Side-Chain Swaps in a Nanobody Designed Against ClpS

The target was ClpS, the ATP-dependent Clp protease adapter protein, from Phycisphaerales: MVTAAPRSKTDTRNRTKQPRLWHVILLDDDHHTYEYVIEMMMLVFAHSIERGFEIAETVDSEGRAICLTTHLELAELKREQMTSLGPDPRMEESAGPMTVLLEPADDGDDA

The starting binder was a 113-residue nanobody: QVQLVESGGGLVQPGRSLRLSCAASGYIIKNNLIAWYRQAPGKQRELVASIFPSGYTNYADSVKGRFTISRDNGKNTVYLQMNSLKPEDTAVYYCNVVARDYWGQGTQVTVSS

Predicted starting complex, target first:
Amino acid sequence: MVTAAPRSKTDTRNRTKQPRLWHVILLDDDHHTYEYVIEMMMLVFAHSIERGFEIAETVDSEGRAICLTTHLELAELKREQMTSLGPDPRMEESAGPMTVLLEPADDGDDA
Amino acid sequence: QVQLVESGGGLVQPGRSLRLSCAASGYIIKNNLIAWYRQAPGKQRELVASIFPSGYTNYADSVKGRFTISRDNGKNTVYLQMNSLKPEDTAVYYCNVVARDYWGQGTQVTVSS
Repeated sequence: MVTAAPRSKTDTRNRTKQPRLWHVILLDDDHHTYEYVIEMMMLVFAHSIERGFEIAETVDSEGRAICLTTHLELAELKREQMTSLGPDPRMEESAGPMTVLLEPADDGDDA
Repeated sequence: QVQLVESGGGLVQPGRSLRLSCAASGYIIKNNLIAWYRQAPGKQRELVASIFPSGYTNYADSVKGRFTISRDNGKNTVYLQMNSLKPEDTAVYYCNVVARDYWGQGTQVTVSS
């Protein structure tokens, strides 16, 4: 005799809204100078010149760097503000803005 | 306390001009990237123009050639000269100190025949 009792158990894993932080990521390209990146860090994020240089070096050496980790709405605004800076006037071959990505941060709620 | 106060908005006919002002108090803006944004009802806020400390400027394609952003550091004020206004320019206009995320309360611009 085969009986399969239906399980009335609903999935009690509550899918609460999970506030997520997002990384604002600057990608390297060959059409923007260190000075352009440092200025961006200071003008868009109020980073110190020392932090701006550190980020520029990370972009150059690793191809990408995190500029800010924050909630989605501010991250989206920062991406728009970064891309609004357009090409680097110091480089003739610079035709547009640097590329900016948004990525979910891991499950850390602080930081 | 920091305040940004926009002024100069109003109701105008298409083809006319307006000049918006953003006066800052409690914060000196001369070394900051300052931006004008606008938001029409039911739409997302969009960047209109920005001005660097150096005086370099950027514009959205939709306003290029018609709008001019400028800065008077002696008055701690940024301006948006808006020429050849179109109904599509109807919005609340906000100024923004980018690095500090300071915003004004906005000024309404309505372009209607």

The site was mostly helical, taking in target residues E39, M42 to F45, L74, L77, K78, Q81, S84 and L85, along with loop residues A46, G86 and P87. All structures and binding outcomes here were computed, and none was measured. Both chains are numbered sequentially, without an antibody numbering scheme.

At the start, binder L33 in CDR1 and F52 and P53 in CDR2 surrounded target L43, with F52 also reaching L85. Binder N58 hydrogen-bonded to the backbone of target S84. In CDR3, V98 lay against target V44 and Q81 and hydrogen-bonded through its backbone to K78, while A99 touched target A46 and made a backbone-to-backbone hydrogen bond with L43. From the framework, Y37 rested on target L77 and hydrogen-bonded to Q81, and L47 met S84. Each mutant was built from the current lead, the best design so far, and compared with it.

The first mutant changed T to A at position 57 and N to R at position 58, both in CDR2. Its predicted affinity rose far above that of the starting design. Position 57 made no lasting contact before or after. R58 kept the hydrogen bond to target S84 and added contact with L85, as suits a long side chain with a greasy stem and a polar tip. Arginine was the likelier contributor, but the swaps came together and the pose shifted. Both were carried forward.

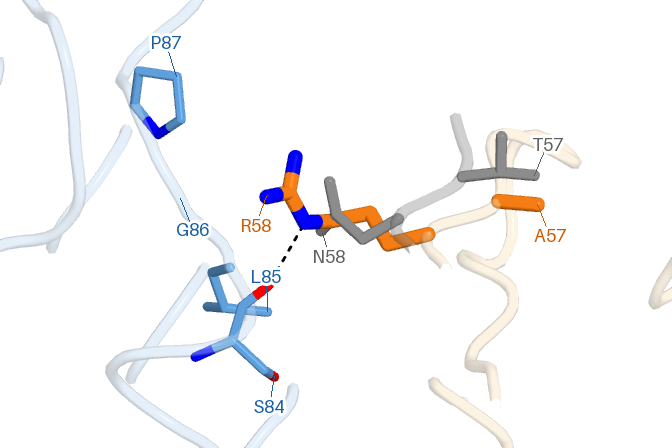
The swaps at positions 57 and 58 near target S84 to P87, with old side chains in gray, new ones in orange and target residues in blue. Each close-up shows one of several predicted models, with close polar atoms joined by dashes; a bond that most other predictions lack is treated as absent in the text.

Carrying A to W at position 99 and D to V at position 101, the binder was predicted to be far weaker than the current lead. A99 had sat close against the target backbone, while D101 had only grazed target L74 and L77. The mutant could not be placed reliably, perhaps because tryptophan was too bulky for alanine's place.

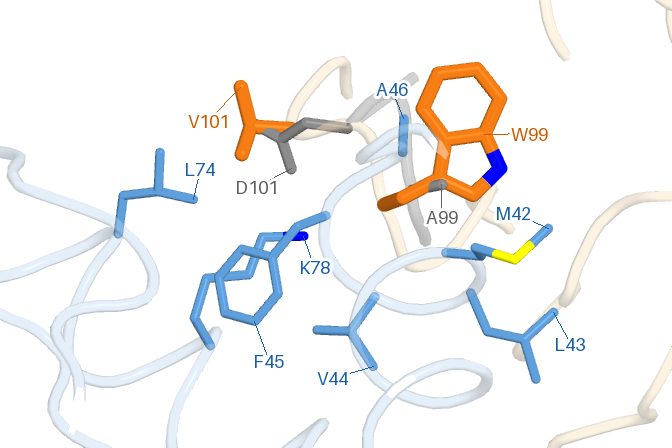
W99 and V101 laid onto the earlier pose, near target L43, A46 and L74.

Changing P to S at position 53 and D to Y at position 101 was a large downgrade to predicted binding. Serine gave up the rigid, nonpolar ring that had touched target L43, and tyrosine added bulk near L74 and L77. No dependable pose emerged, and either swap could have been responsible.

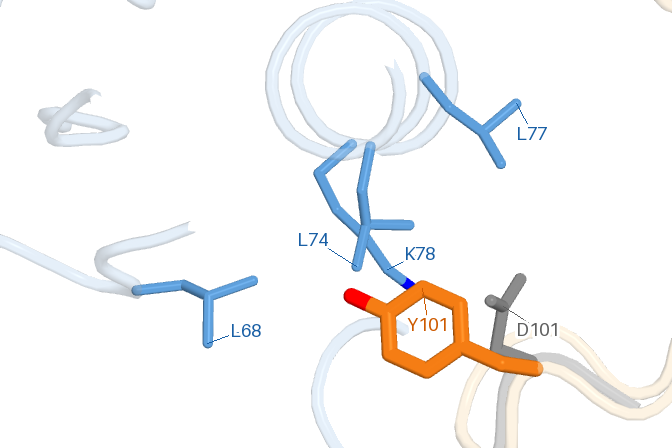
Y101 laid onto the earlier pose, near target L74, L77 and K78.

When R to H at position 58 and V to Q at position 98 were introduced, the computed verdict was severe impairment. Histidine lacked the reach with which arginine had spanned target S84 and L85, and glutamine brought a polar amide toward nonpolar V44. These were only possible explanations, since the pose was uncertain.

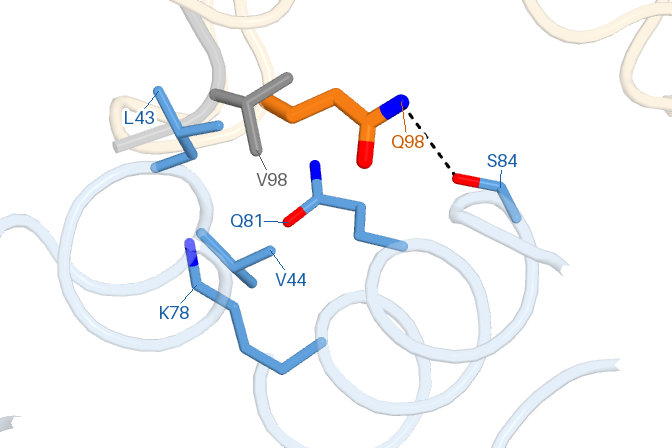
The swap of V to Q at position 98, beside target V44, K78 and Q81.

With N to S at position 32 and R to N at position 58, predicted affinity sank far below the current lead. N32, in CDR1, had made no stable contact. Restoring N58 undid the swap that had reached target L85, a plausible cost, although the mutant's own placement was unresolved.

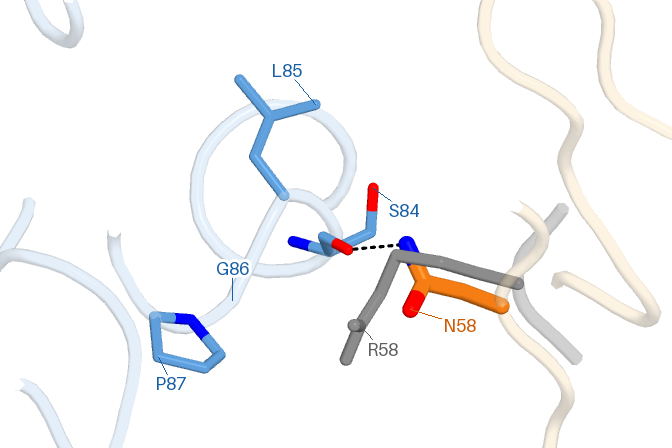
The swap of R to N at position 58, beside target S84 and L85.

Carrying R to P at position 58 and V to I at position 98, the binder was expected to be much weaker. Proline had no side-chain donor for target S84, and isoleucine added a carbon where valine already met V44 and Q81. Without a trustworthy pose, neither change could be singled out.

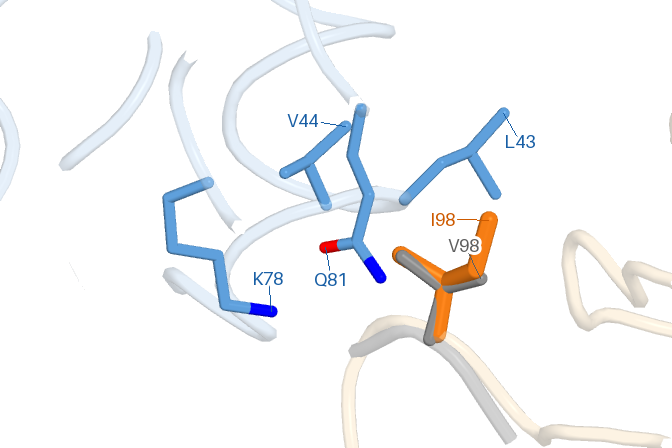
The swap of V to I at position 98, beside target V44 and Q81.

The pairing of N to F at position 96 with V to I at position 98 was a steep downgrade in modelled binding. In the current lead, N96 of CDR3 hydrogen-bonded to target Q81, which a phenyl ring could not do. Both swaps also added bulk near that glutamine, and the binding geometry became doubtful.

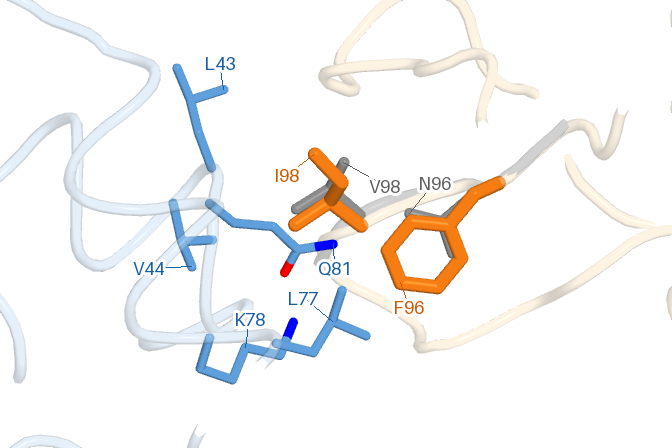
F96 and I98 laid onto the earlier pose, near target V44, L77 and Q81.

When V to W at position 98 was introduced alone, the prediction was again severe impairment. W98 kept valine's contacts with target V44, Q81 and K78 and even reached L85. However, binder Y37 and N96 both lost their hydrogen bonds to Q81. The large ring apparently gained its extra contact at the expense of the neighboring polar network.

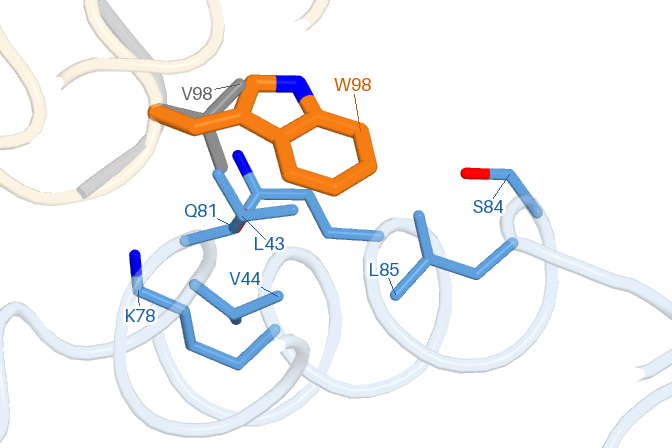
The swap of V to W at position 98, among target V44, Q81 and L85.

With N to D at position 31 and F to Y at position 52, predicted affinity rose above the current lead. Position 31, in CDR1, only brushed target L43 in either form, and Y52 preserved the aromatic contact with L43 and L85. The contacts did not explain the gain or apportion it. This mutant became the current lead.

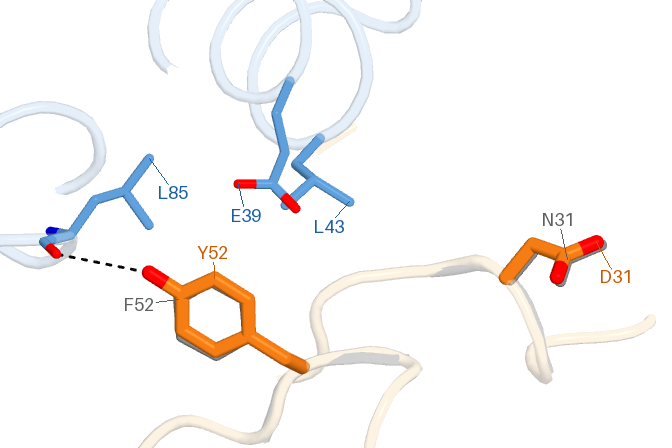
The swaps to D31 and Y52, near target E39, L43 and L85.

Carrying Y to F at position 52 and V to N at position 98, the binder was predicted to be far weaker, and its placement was unreliable. Phenylalanine had served against target L43 and L85 in earlier designs. Suspicion therefore fell more on asparagine, a polar replacement for the valine beside V44.

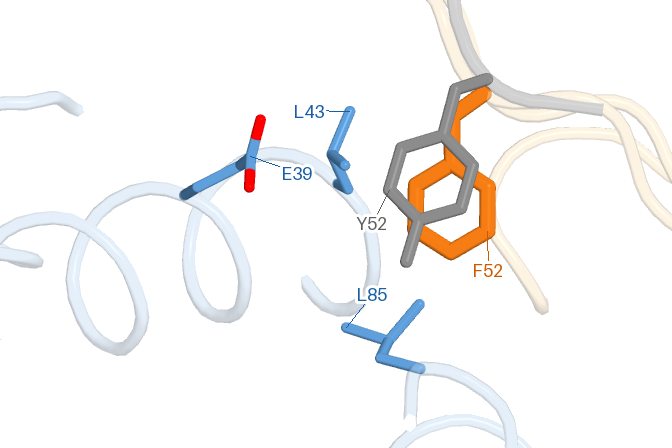
F52 laid onto the earlier pose, near target E39, L43 and L85.

Changing P to A at position 53 and V to I at position 98 was a major downgrade to expected binding. Though chemically mild, the swaps altered the contacts with target L43 and V44 at once, and no convincing pose remained. Isoleucine had now appeared repeatedly in poorly scoring mutants, but never alone.

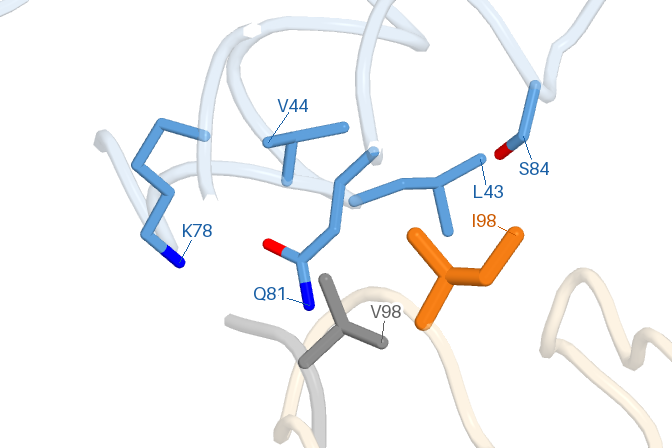
The swap of V to I at position 98, with target L43, V44 and Q81.

When N to D at position 32 was introduced alone, the computed verdict was improvement. Neither residue held a persistent target contact, and binder Y52 lost touch with target L85, now lying against E39 and L43. The added charge may have acted indirectly on the loops, but the contacts gave no clear reason. D32 was carried forward.

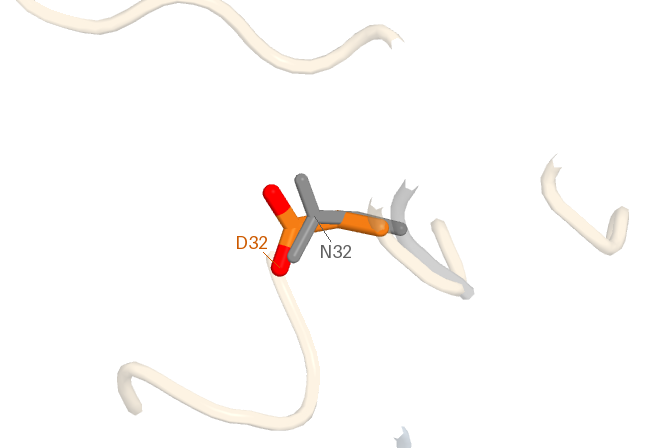
The swap of N to D at position 32, with no target residue close enough to draw.

With P to I at position 53 and R to N at position 100, predicted affinity fell far below the current lead. R100, in CDR3, had merely skimmed target A46. Isoleucine was nonpolar enough for L43 but lacked proline's backbone constraint, which may have mattered. The pose was too uncertain to tell.

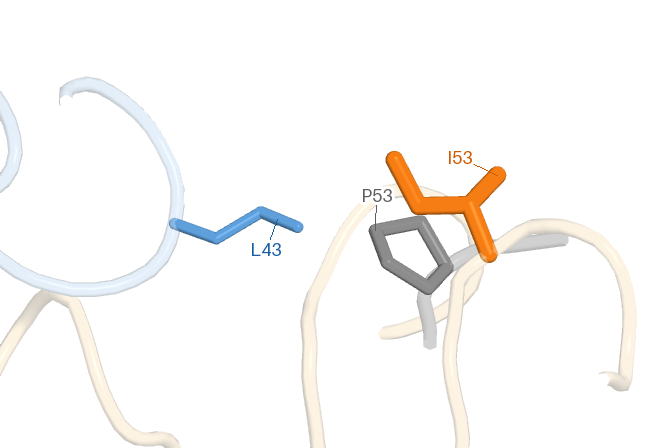
The swap of P to I at position 53, beside target L43.

Carrying L to V at position 33 and Y to P at position 52, the binder was modelled as much weaker, with no settled placement. Both original residues had touched target L43, and Y52 had also met E39. Shortening one and removing the other's aromatic ring probably left L43 poorly covered.

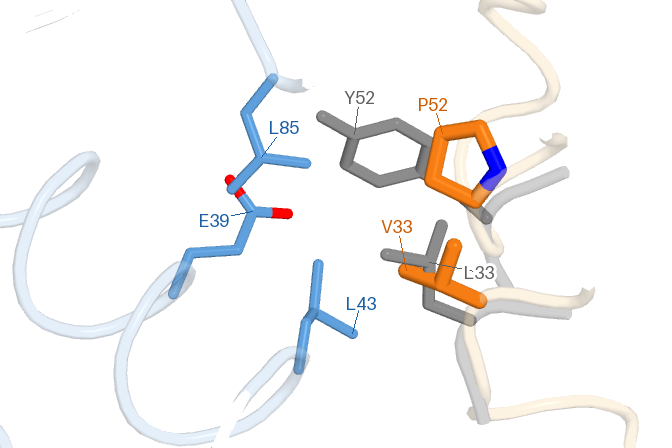
The swaps to V33 and P52, near target E39, L43 and L85.

The combination of P to I at position 53 and V to D at position 98 was a large predicted downgrade. Besides losing the proline at target L43, it put a charge where valine had met V44. Burying a carboxylate is costly, although no reliable structure showed whether that happened.

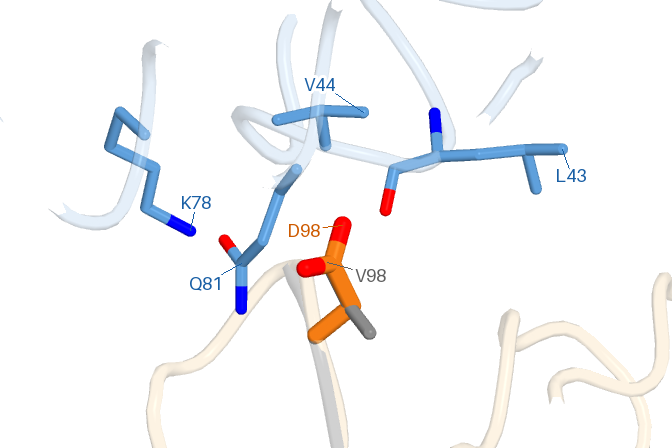
D98 laid onto the earlier pose, near target V44, K78 and Q81.

When Y to F at position 52 and A to G at position 99 were introduced, the prediction was severe impairment, with an ill-defined pose. Phenylalanine dropped the hydroxyl from the residue facing target E39. Glycine removed the methyl group beside A46 and may have loosened the backbone that hydrogen-bonded to L43.

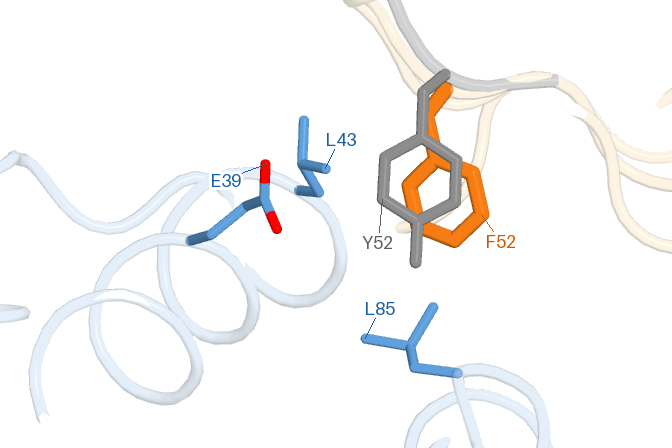
F52 laid onto the earlier pose, beside target E39 and L43.

With D to S at position 32 and R to K at position 58, predicted affinity dropped below the current lead, plainly but not drastically. Position 32 still made no regular contact. K58 kept the contact with target L85 but lost the hydrogen bond to S84, suggesting that positive charge alone could not replace arginine. Giving up the beneficial D32 may also have contributed.

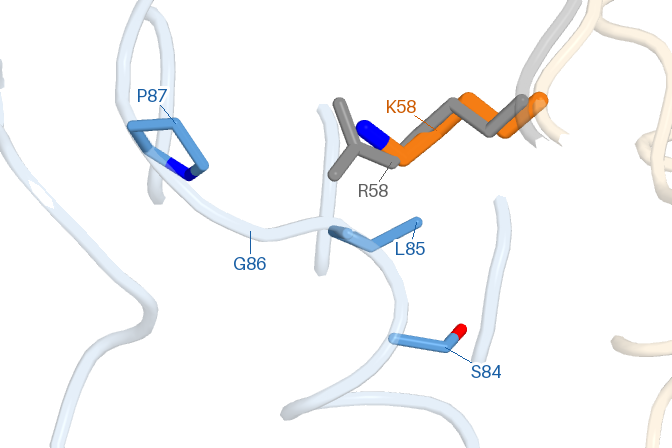
The swap of R to K at position 58, beside target S84 and L85.

The best design overall therefore carried D31, D32, Y52, A57 and R58. It had a confidently modelled interface and was predicted to bind far better than the starting nanobody.

Its sequence was: QVQLVESGGGLVQPGRSLRLSCAASGYIIKDDLIAWYRQAPGKQRELVASIYPSGYARYADSVKGRFTISRDNGKNTVYLQMNSLKPEDTAVYYCNVVARDYWGQGTQVTVSS

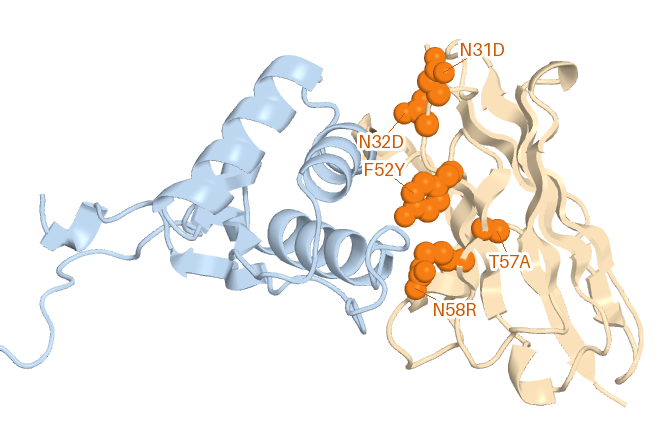
The final complex, with the target in pale blue, the binder in pale orange and the side chains that differ from the start as orange spheres.

For this target, the predictions favored nonpolar cover for L43, supplied by leucine at binder position 33, an aromatic ring at 52 (tyrosine in the best design) and proline at 53. They favored small residues in CDR3, with valine at 98 against target V44 and alanine at 99 beside A46, both hydrogen-bonding through their backbones. Target Q81 was best served by hydrogen bonds from binder Y37 and N96, and target S84 and L85 by arginine at 58. Aspartate at 32 helped without a steady contact. The clearest thing to avoid was bulk at 98 that disturbed the bonds to Q81. Polar residues at 98 and replacements at 53, 58 or 99 also looked unfavorable, though that evidence came only from paired swaps.